Engineer: A helical glutamate, ringed by binder side chains, sits in the middle of this site on prefoldin subunit beta from Pyrobaculum neutrophilum.

The target sequence is: MAQIPPSLQDLVNRFNQAQAQLQSVLLRKQQYEAELKEVEKALAEIEKLPQDAKIYKSVGNFLIPQTKDAALQELKERKELLELHAKTLTRQESMLREQIDKLRDEINKELGKLRGGAQEAAKGGS

The starting nanobody is: DVQLVESGGGLVQPGGSLRLSCAASGFTSSISRMGWFRQAPGKEREFIGSIYVRSGIIFYAVSEKGRFTISRDNSKNTLYLQMNSLRPEDTAVYYCAAGLLEDEDLDKWYWGQGTLVTVSS

The predicted pose of the binder on its target:
């Protein structure tokens, strides 16, 4: 079997690792953005409720009662945290996409060297 | 498409308890909110309560008096309604419904076929 150069194998390993990291970042970003939309809808709904409305939060196996004011305060704080997480993940996504593009270019360059080398050997050896 | 299947309805004596289940299947990753409704004979469909699935925030109808509890098993996409201290006036068809992240109108929610709860001596 032909051996893959160690430098190319390292580039491919790093490319695969960066791709896996990007997929993880994209999944987490989607999850935060979906929860952010829900929190925004819940805030709008709570604002319209009477002051004595029953509001509960499901935490594991427990239902925690909340007053309207406490629920509003908690959800506003949660919204800020979700916005920060989404912004951070957007930055990480951009950095990973740039890293993947650079690794792809280097892999293609190394593959070109292997193909060029093989073609030159085949011509010389005829 | 989302499919909802309610179960757990039946005949129960006044003062009894029932636990209803609603299993969601199909394209469930887009579900944002699930809720319970009921419709007694000759009456309009009545909201009982709902849960935002990601935040876990639960809203009950203003008229709800604490006998009913909503919970959800996130790992199974299953919504529950625990009904305690049941009364004859709780006799109704109970419906599960689910709204997607982009949908605000109940007319665009997915609905189950309902499960009948009869409270009678």
């Amino acid at each position: 079997m032909a051996q893959i150069p160690p430098s190319l194998q390292d580039l491919v390993n790093r490319f695969n690792q960066a791709q896996a990291q990007l997929q993880s970042v994209l999944l987490r970003k989607q999850q935060y953005e979906a929860e952010l939309k829900e929190v925004e809808k819940a805030l709008a709904e709570i604002e319209k409720l009477p002051q004595d409305a029953k509001i509960y939060k499901s935490v594991g196996n427990f239902l925690i009662p909340q007053t309207k004011d406490a629920a509003l305060q908690e959800l506003k704080e949660r919204k800020e945290l979700l916005e920060l997480h989404a912004k951070t993940l957007t930055r990480q996504e951009s950095m990973l996409r740039e890293q993947i593009d650079k690794l792809r270019d280097e892999i293609n360059k190394e593959l070109g060297k292997l193909r060029g080398g093989a073609q030159e050997a085949a011509k010389g050896g005829s | 498409d989302v499919q909802l299947v309610e179960s757990g309805g039946g005949l129960v004596q006044p003062g009894g308890s029932l636990r209803l289940s609603c299993a969601a299947s199909g394209f469930t990753s887009s579900i944002s909110r699930m809720g319970w409704f009921r419709q007694a004979p000759g009456k309009e469909r009545e909201f009982i309560g709902s849960i935002y699935v990601r935040s876990g925030i639960i809203f009950y109808a203003v008229s709800e008096k604490g006998r009913f509890t909503i919970s959800r098993d996130n790992s199974k996409n299953t919504l529950y309604l625990q009904m305690n201290s049941l009364r004859p006036e709780d006799t109704a068809v109970y419906y599960c419904a689910a709204g997607l992240l982009e949908d605000e109108d109940l007319d665009k929610w997915y609905w189950g076929q309902g499960t009948l709860v009869t409270v009678s001596s």

Analyst: That is target Glu38, with each chain numbered sequentially rather than by an antibody scheme. The binder's CDR2 loop lies against this helix, which also carries Glu45, and pairs with a target strand at Tyr56 and Ser58. All structures and binding changes here are computed predictions, not laboratory measurements.

Engineer: Suppose Val53 to Ile and Ser55 to Thr go into CDR2. Val53 only grazes target Glu38, while Ser55 makes a backbone hydrogen bond to it. What happens to binding?

Analyst: It is predicted to improve, and this variant becomes the running best. Both positions keep their contacts, while binder Ser29 gains a hydrogen bond to target Gln30 and binder Tyr52 packs against target Glu45. Binder Tyr60 leaves target Tyr56. The bulkier side chains may settle the loop, but neither swap can be credited alone.

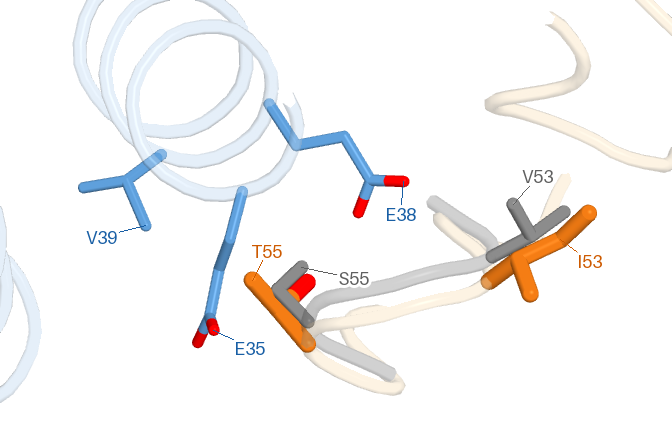
Binder Val53 to Ile and Ser55 to Thr, with old side chains gray, new ones orange, and target Glu35, Glu38 and Val39 blue. Here and below, any dashes link polar atoms that lie close in one sampled model; only those that persist from model to model count as bonds in the text.

Engineer: Binder Ile58 pairs backbones with target Tyr56 and rests against it. True or false: Ile58 to Met costs some binding.

Analyst: True, predicted binding drops, so Ile58 stays. Methionine keeps the pairing and also reaches target Ser58 and Leu63, but binder Tyr52 stops packing against target Glu45. Isoleucine's rigid, branched shape may suit this strand better, despite touching less.

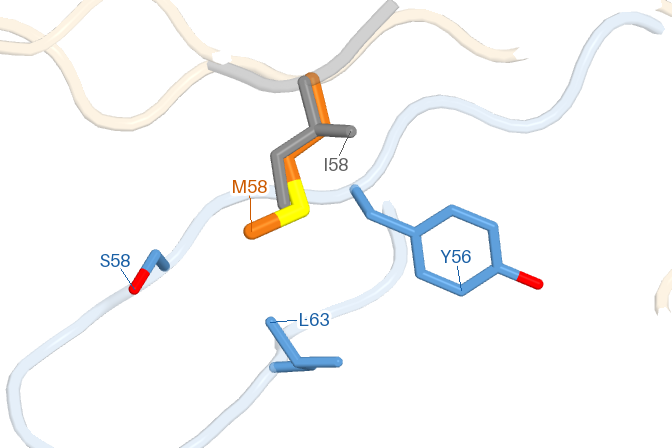
Binder Ile58 to Met, with target Tyr56, Ser58 and Leu63.

Engineer: Would ordering Ser32 to Tyr, Phe59 to Tyr and Leu101 to Ser give me a better binder? Ser32 brushes target Glu38, and Phe59 covers target Ala42, Glu45 and Ile46. Leu101 lies on target Ala34, Lys37 and Glu38, with a backbone hydrogen bond to Lys41.

Analyst: No, a worse one is predicted. Tyr32 skims target Glu38 and Lys41, Tyr59 shifts to hydrogen bond with target Glu45 and touch Leu49, and Ser101 holds nothing steadily. Binder Glu102 also loses its salt bridge to target Lys37. Lost hydrophobic cover on the helix is a plausible cause, though the swaps are not separated.

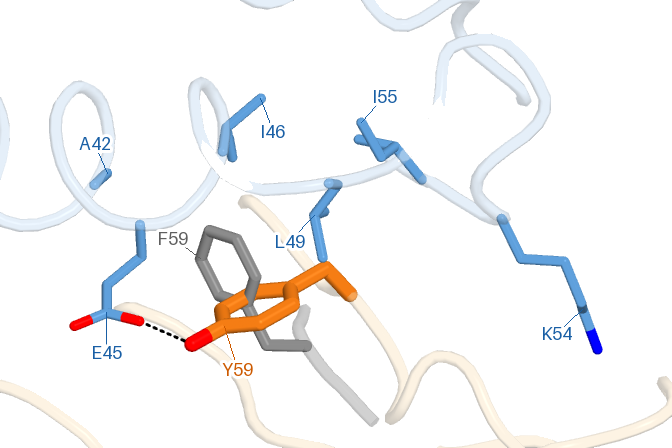
Binder Phe59 to Tyr, with target Ala42, Glu45, Ile46 and Leu49.

Engineer: Any binding penalty from Glu102 to Ser, at the CDR3 position that bridges to target Lys37?

Analyst: Yes, a predicted penalty. Serine makes no lasting target contact and nothing else changes, which suggests the charge pair helps in this design.

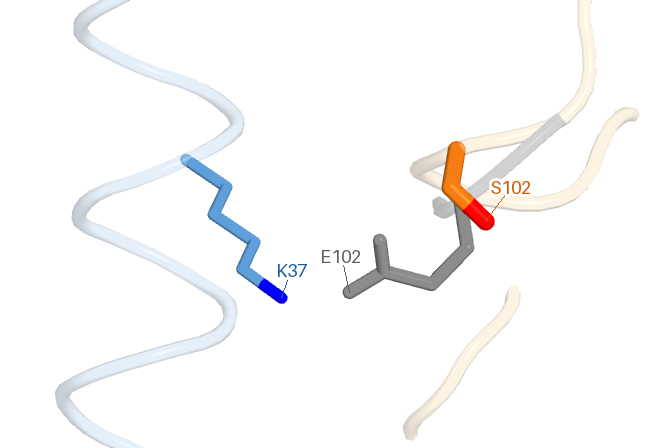
Binder Glu102 to Ser, with target Lys37.

Engineer: Suppose the binder takes Tyr52 to His and Glu102 to Asp. Glu102 has that salt bridge, and Tyr52 nestles among target Glu38, Lys41, Ala42 and Glu45, hydrogen bonding to the last. What happens?

Analyst: Modelled binding weakens sharply. His52 retains only target Lys41 and Ala42, and Asp102 gives up the bridge for a faint touch on Lys41. Both replacements may be too short to reach the old partners.

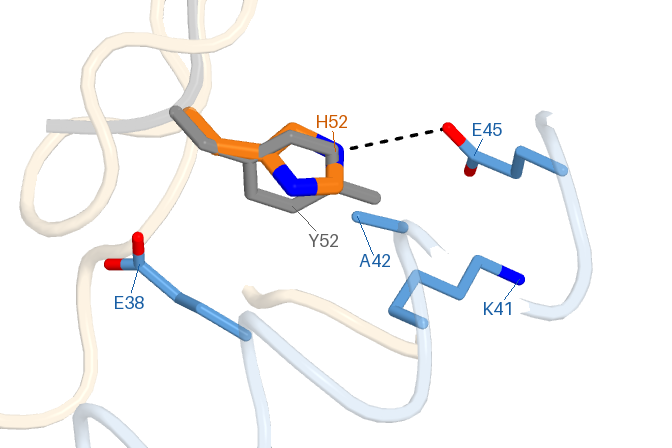
Binder Tyr52 to His, with target Glu38, Lys41, Ala42 and Glu45.

Engineer: Binder Arg54 lies along target Ala34, Glu35 and Glu38, holding Glu38 by a salt bridge and a backbone hydrogen bond. True or false: Arg54 to Tyr costs binding.

Analyst: True, and the predicted loss is large. Tyrosine preserves the packing and backbone bond but cannot form the salt bridge, and binder Glu102 also lets go of target Lys37. This acidic patch seems to want positive charge as well as cover.

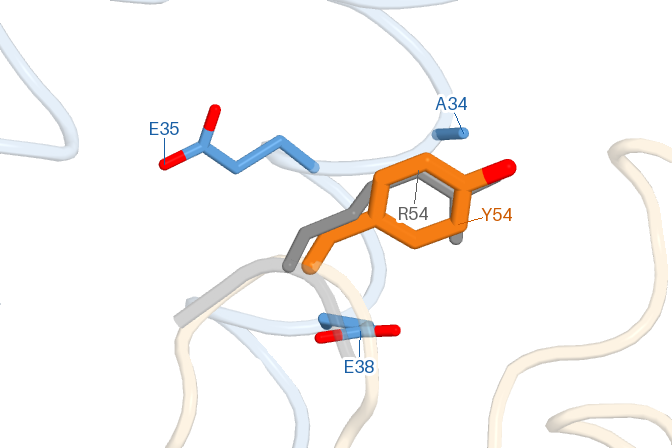
Binder Arg54 to Tyr, with target Ala34, Glu35 and Glu38.

Engineer: Binder Ile57 leans on target Lys57. Would ordering Ile57 to Pro give me a better binder?

Analyst: No, it is predicted to be far worse. The variant has no reliable placement on the target, so its contacts are unknown. Proline restricts the backbone and lacks an amide hydrogen, which could disturb the strand pairing on either side.

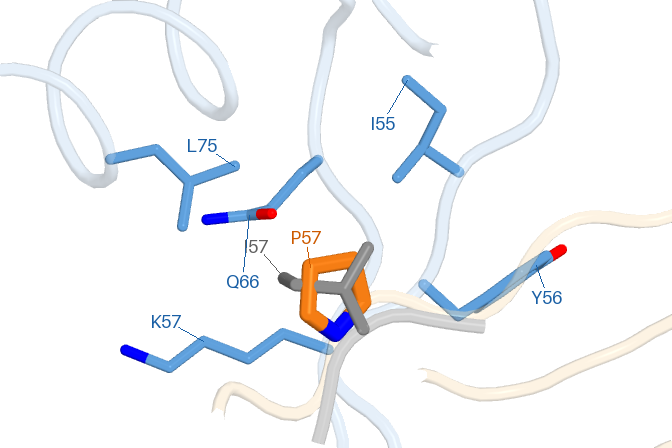
Binder Ile57 to Pro, with target Ile55, Tyr56, Lys57 and Leu75.

Engineer: Any penalty from binder Thr55 to Arg, where threonine makes a backbone hydrogen bond to target Glu38?

Analyst: Yes, a heavy one is expected, and the complex can no longer be modelled with confidence. Arginine might seem suited to the nearby glutamates, but serine and threonine both fit here, so space may matter more than charge.

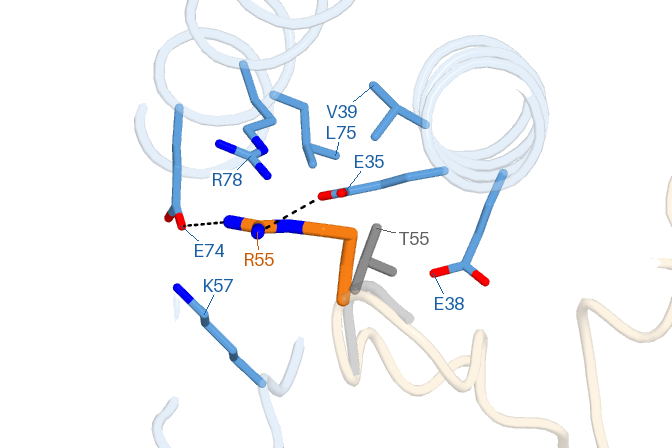
Binder Thr55 to Arg, with target Glu35, Glu38, Val39, Leu75 and Arg78.

Engineer: Suppose Tyr52 to Lys and Phe59 to Leu come together. Both binder rings touch target Ala42 and Glu45, with Tyr52 also on Glu38 and Lys41, and Phe59 on Ile46. What follows?

Analyst: Predicted binding is much weaker. No convincing bound arrangement emerges. Removing both rings may strip away the broad surface that meets the helix, although the share of each is unknown.

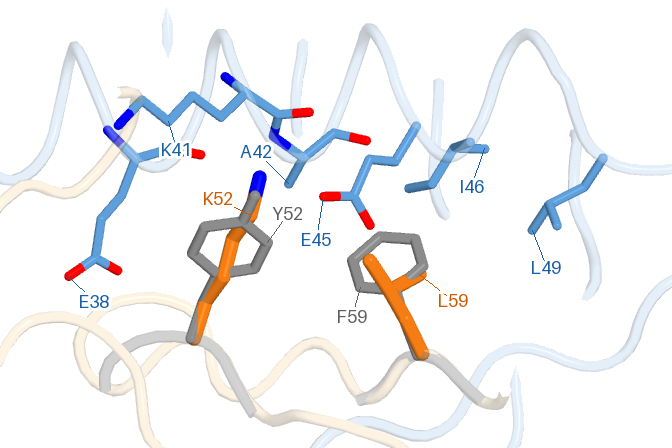
Binder Tyr52 to Lys and Phe59 to Leu, laid onto the earlier design's pose, with target Glu38, Ala42, Glu45 and Ile46.

Engineer: True or false: binder Ile58 to Val with Glu102 to Asn costs binding. The old residues meet target Tyr56 and Lys37, respectively.

Analyst: True, modelled binding falls. Val58 keeps the backbone pairing but no longer packs against target Tyr56, and neutral Asn102 merely brushes target Lys41. The missing salt bridge could be enough, as with serine, so valine's own effect is unclear.

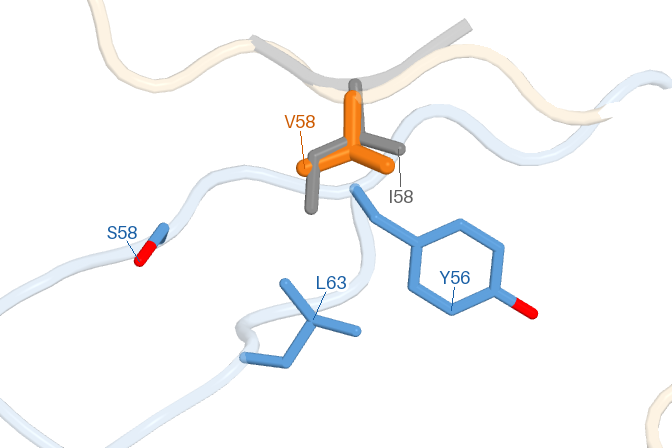
Binder Ile58 to Val, with target Tyr56, Ser58 and Leu63.

Engineer: Would ordering Ser32 to Tyr alone give me a better binder? That CDR1 serine hardly reaches target Glu38.

Analyst: Yes, a better one is predicted, and Tyr32 joins Ile53 and Thr55 in the running best. The ring settles on target Glu38 and Lys41, probably filling space that serine leaves open. Binder Thr55 and Phe59 gain packing on target Leu75 and Ile55, respectively, and binder Tyr60 pairs backbones with target Lys54. The binder's Ser29 hydrogen bond and Glu102 salt bridge disappear, so neither looks indispensable. The earlier setback involving Tyr32 probably comes from its companion swaps.

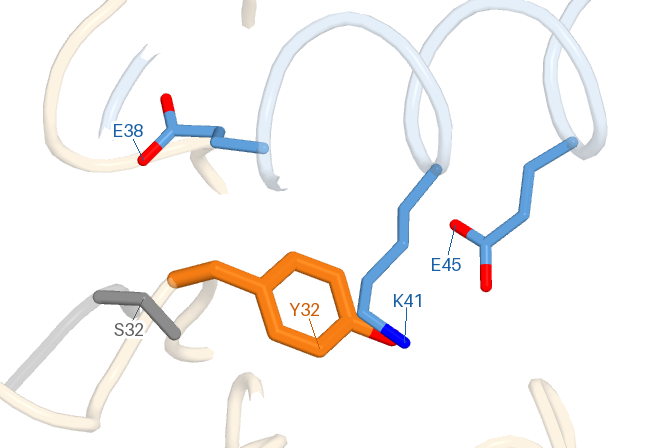
Binder Ser32 to Tyr, with target Glu38, Lys41 and Glu45.

Engineer: Any penalty from Leu101 to Asp in CDR3? The leucine covers target Ala34, Lys37 and Glu38.

Analyst: Yes, a large computed penalty. Aspartate makes a backbone hydrogen bond to target Lys41 but loses all that packing, and binder Thr55 slips off target Leu75. Leucine likely suits the alanine and the carbon stems of the charged residues, whereas a carboxylate may be repelled by Glu38.

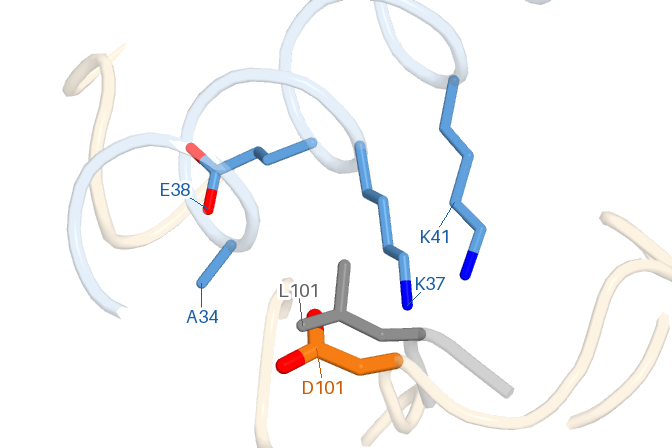
Binder Leu101 to Asp, with target Ala34, Lys37, Glu38 and Lys41.

Engineer: Suppose CDR2 takes Arg54 to His, Thr55 to Asp and Gly56 to Ser. Arg54 bridges to target Glu38, Thr55 hydrogen bonds to it and touches target Leu75, and Gly56 pairs backbones with target Ser58. What happens?

Analyst: Binding is expected to weaken greatly, and the binder's position becomes too uncertain to read contacts. Removing a positive charge and adding a negative one beside target Glu38 is a reasonable explanation, but no single swap is isolated.

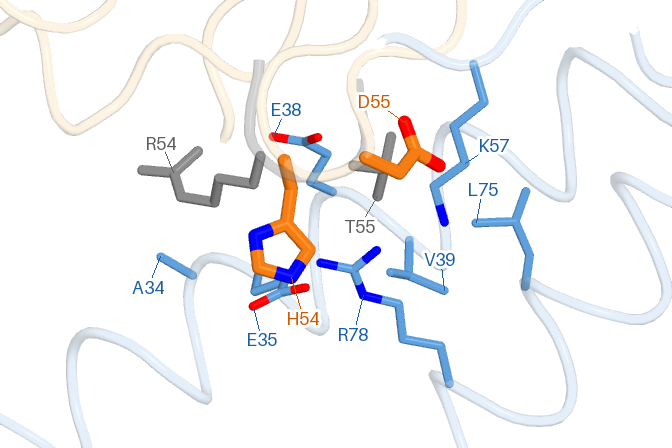
Binder Arg54 to His and Thr55 to Asp, laid onto the earlier design's pose, with target Glu35, Glu38, Leu75 and Arg78.

Engineer: True or false: Arg54 to Trp, Leu101 to Gln and Leu106 to Ile cost the binder some binding. Arg54 and Leu101 share target Ala34 and Glu38, while Leu106 sits on target Lys41, Ala44 and Glu45.

Analyst: True, a great deal in the prediction. Trp54 still touches target Glu35 and Glu38 but loses Ala34 and the salt bridge. Gln101 hydrogen bonds with target Ala34 and Lys41 yet uncovers Lys37 and Glu38. Ile106 keeps leucine's contacts. The earlier single swaps make positions 54 and 101 the likelier causes.

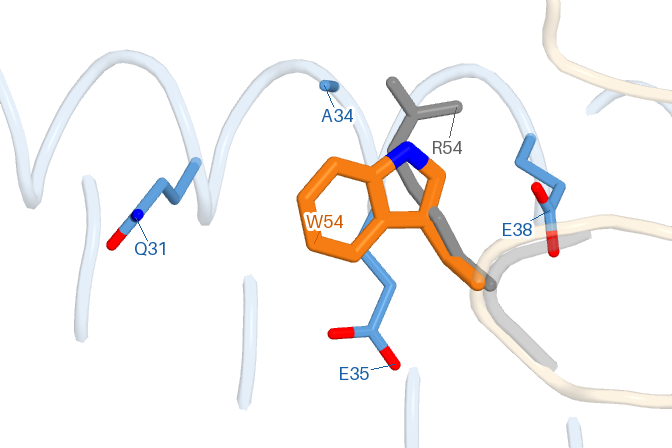
Binder Arg54 to Trp, with target Gln31, Ala34, Glu35 and Glu38.

Engineer: Would ordering Thr28 to Ile, Gly56 to Lys and Gly99 to Arg give me a better binder? Of these, only Gly56 has a steady contact, its backbone bond to target Ser58.

Analyst: Yes, predicted binding improves, and all three enter the running best. Arg99 forms a salt bridge with target Glu45, Lys56 keeps the backbone bond and adds packing on target Ser58, and Ile28 finds no stable partner. Binder Tyr32 also gains a hydrogen bond to target Glu45. Fuller engagement of that glutamate may explain the gain, but the credit cannot be divided.

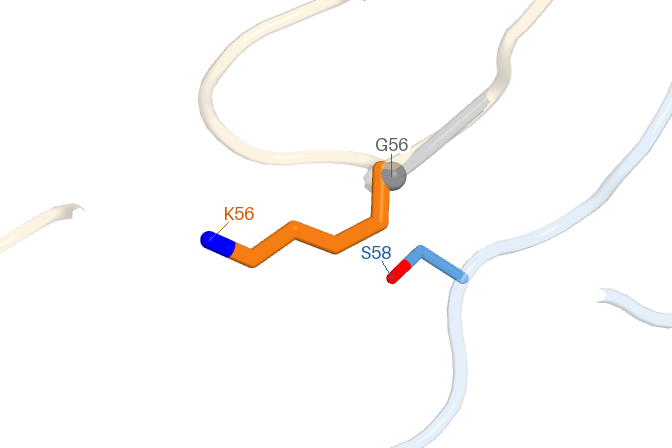
Binder Gly56 to Lys, with target Ser58.

Engineer: Any penalty from returning binder Tyr32 to Ser? The ring now spans target Glu38, Lys41 and Glu45.

Analyst: Yes, binding is expected to fall, so Tyr32 stays. Serine reaches only target Glu38, and binder Thr55 stops packing against that residue. This supports the idea that tyrosine's reach along the helix matters.

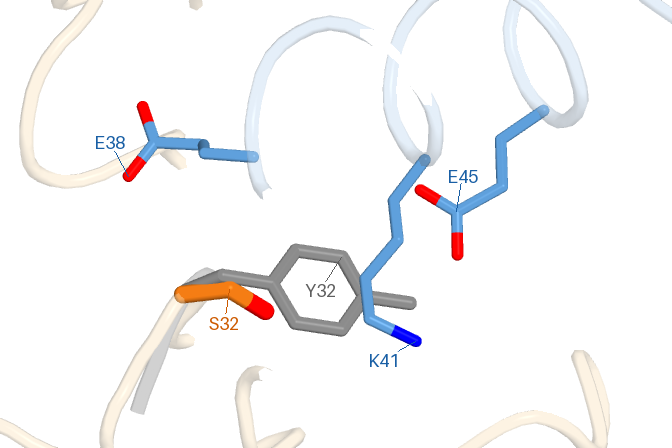
Binder Tyr32 to Ser, with target Glu38, Lys41 and Glu45.

Engineer: Suppose Asp105 to Pro goes into CDR3, where the aspartate has no consistent target contact. What happens to binding?

Analyst: Little change is predicted, and the running best keeps Asp105. Proline makes no steady contact either. It seems tolerated here, away from the paired strand.

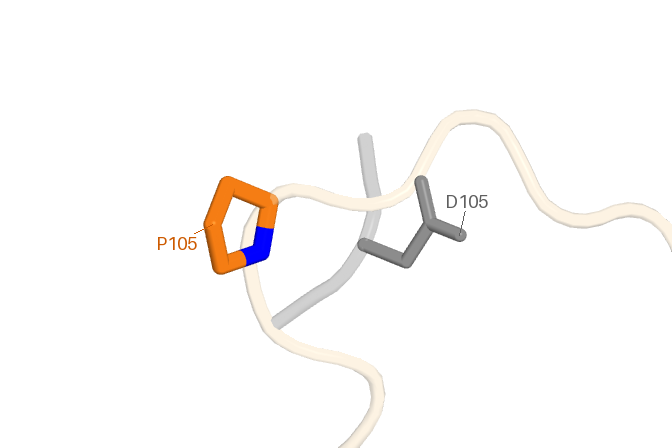
Binder Asp105 to Pro, with no target residue close enough to draw.

Engineer: Which design comes out best overall?

Analyst: The one carrying Thr28 to Ile, Ser32 to Tyr, Val53 to Ile, Ser55 to Thr, Gly56 to Lys and Gly99 to Arg. It is predicted to bind far better than the start, with a confidently modelled interface.

Its sequence is: DVQLVESGGGLVQPGGSLRLSCAASGFISSIYRMGWFRQAPGKEREFIGSIYIRTKIIFYAVSEKGRFTISRDNSKNTLYLQMNSLRPEDTAVYYCAARLLEDEDLDKWYWGQGTLVTVSS

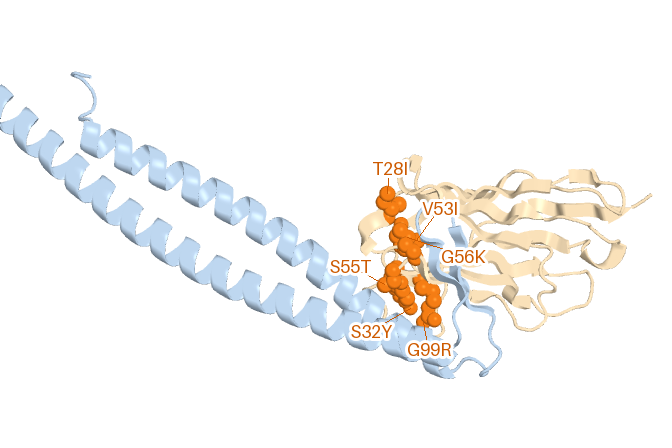
The whole final complex, with the target pale blue, the binder pale orange, and side chains that differ from the start as orange spheres.

Engineer: What does this target want from a binder?

Analyst: The predictions favor positive charges and hydrogen bond donors around two target glutamates. Glu38 takes binder Arg54 and a small polar residue such as Thr55, while Glu45 takes binder Arg33, Arg99, Tyr32 and Tyr52. They also favor hydrophobic cover, with binder Leu101 over target Ala34, Lys37 and Glu38, and binder Phe59 against target Ile46, Leu49 and Ile55. Binder positions 56, 58 and 60 pair backbones with the target strand, with isoleucine preferred at 57 and 58 among the residues tried.

On the binder, they disfavor aromatic replacements for Arg54, a long side chain at 55, proline within the paired strand, and polar or acidic residues at 101. Losing Tyr52 also looks costly, though that evidence comes only from combined swaps.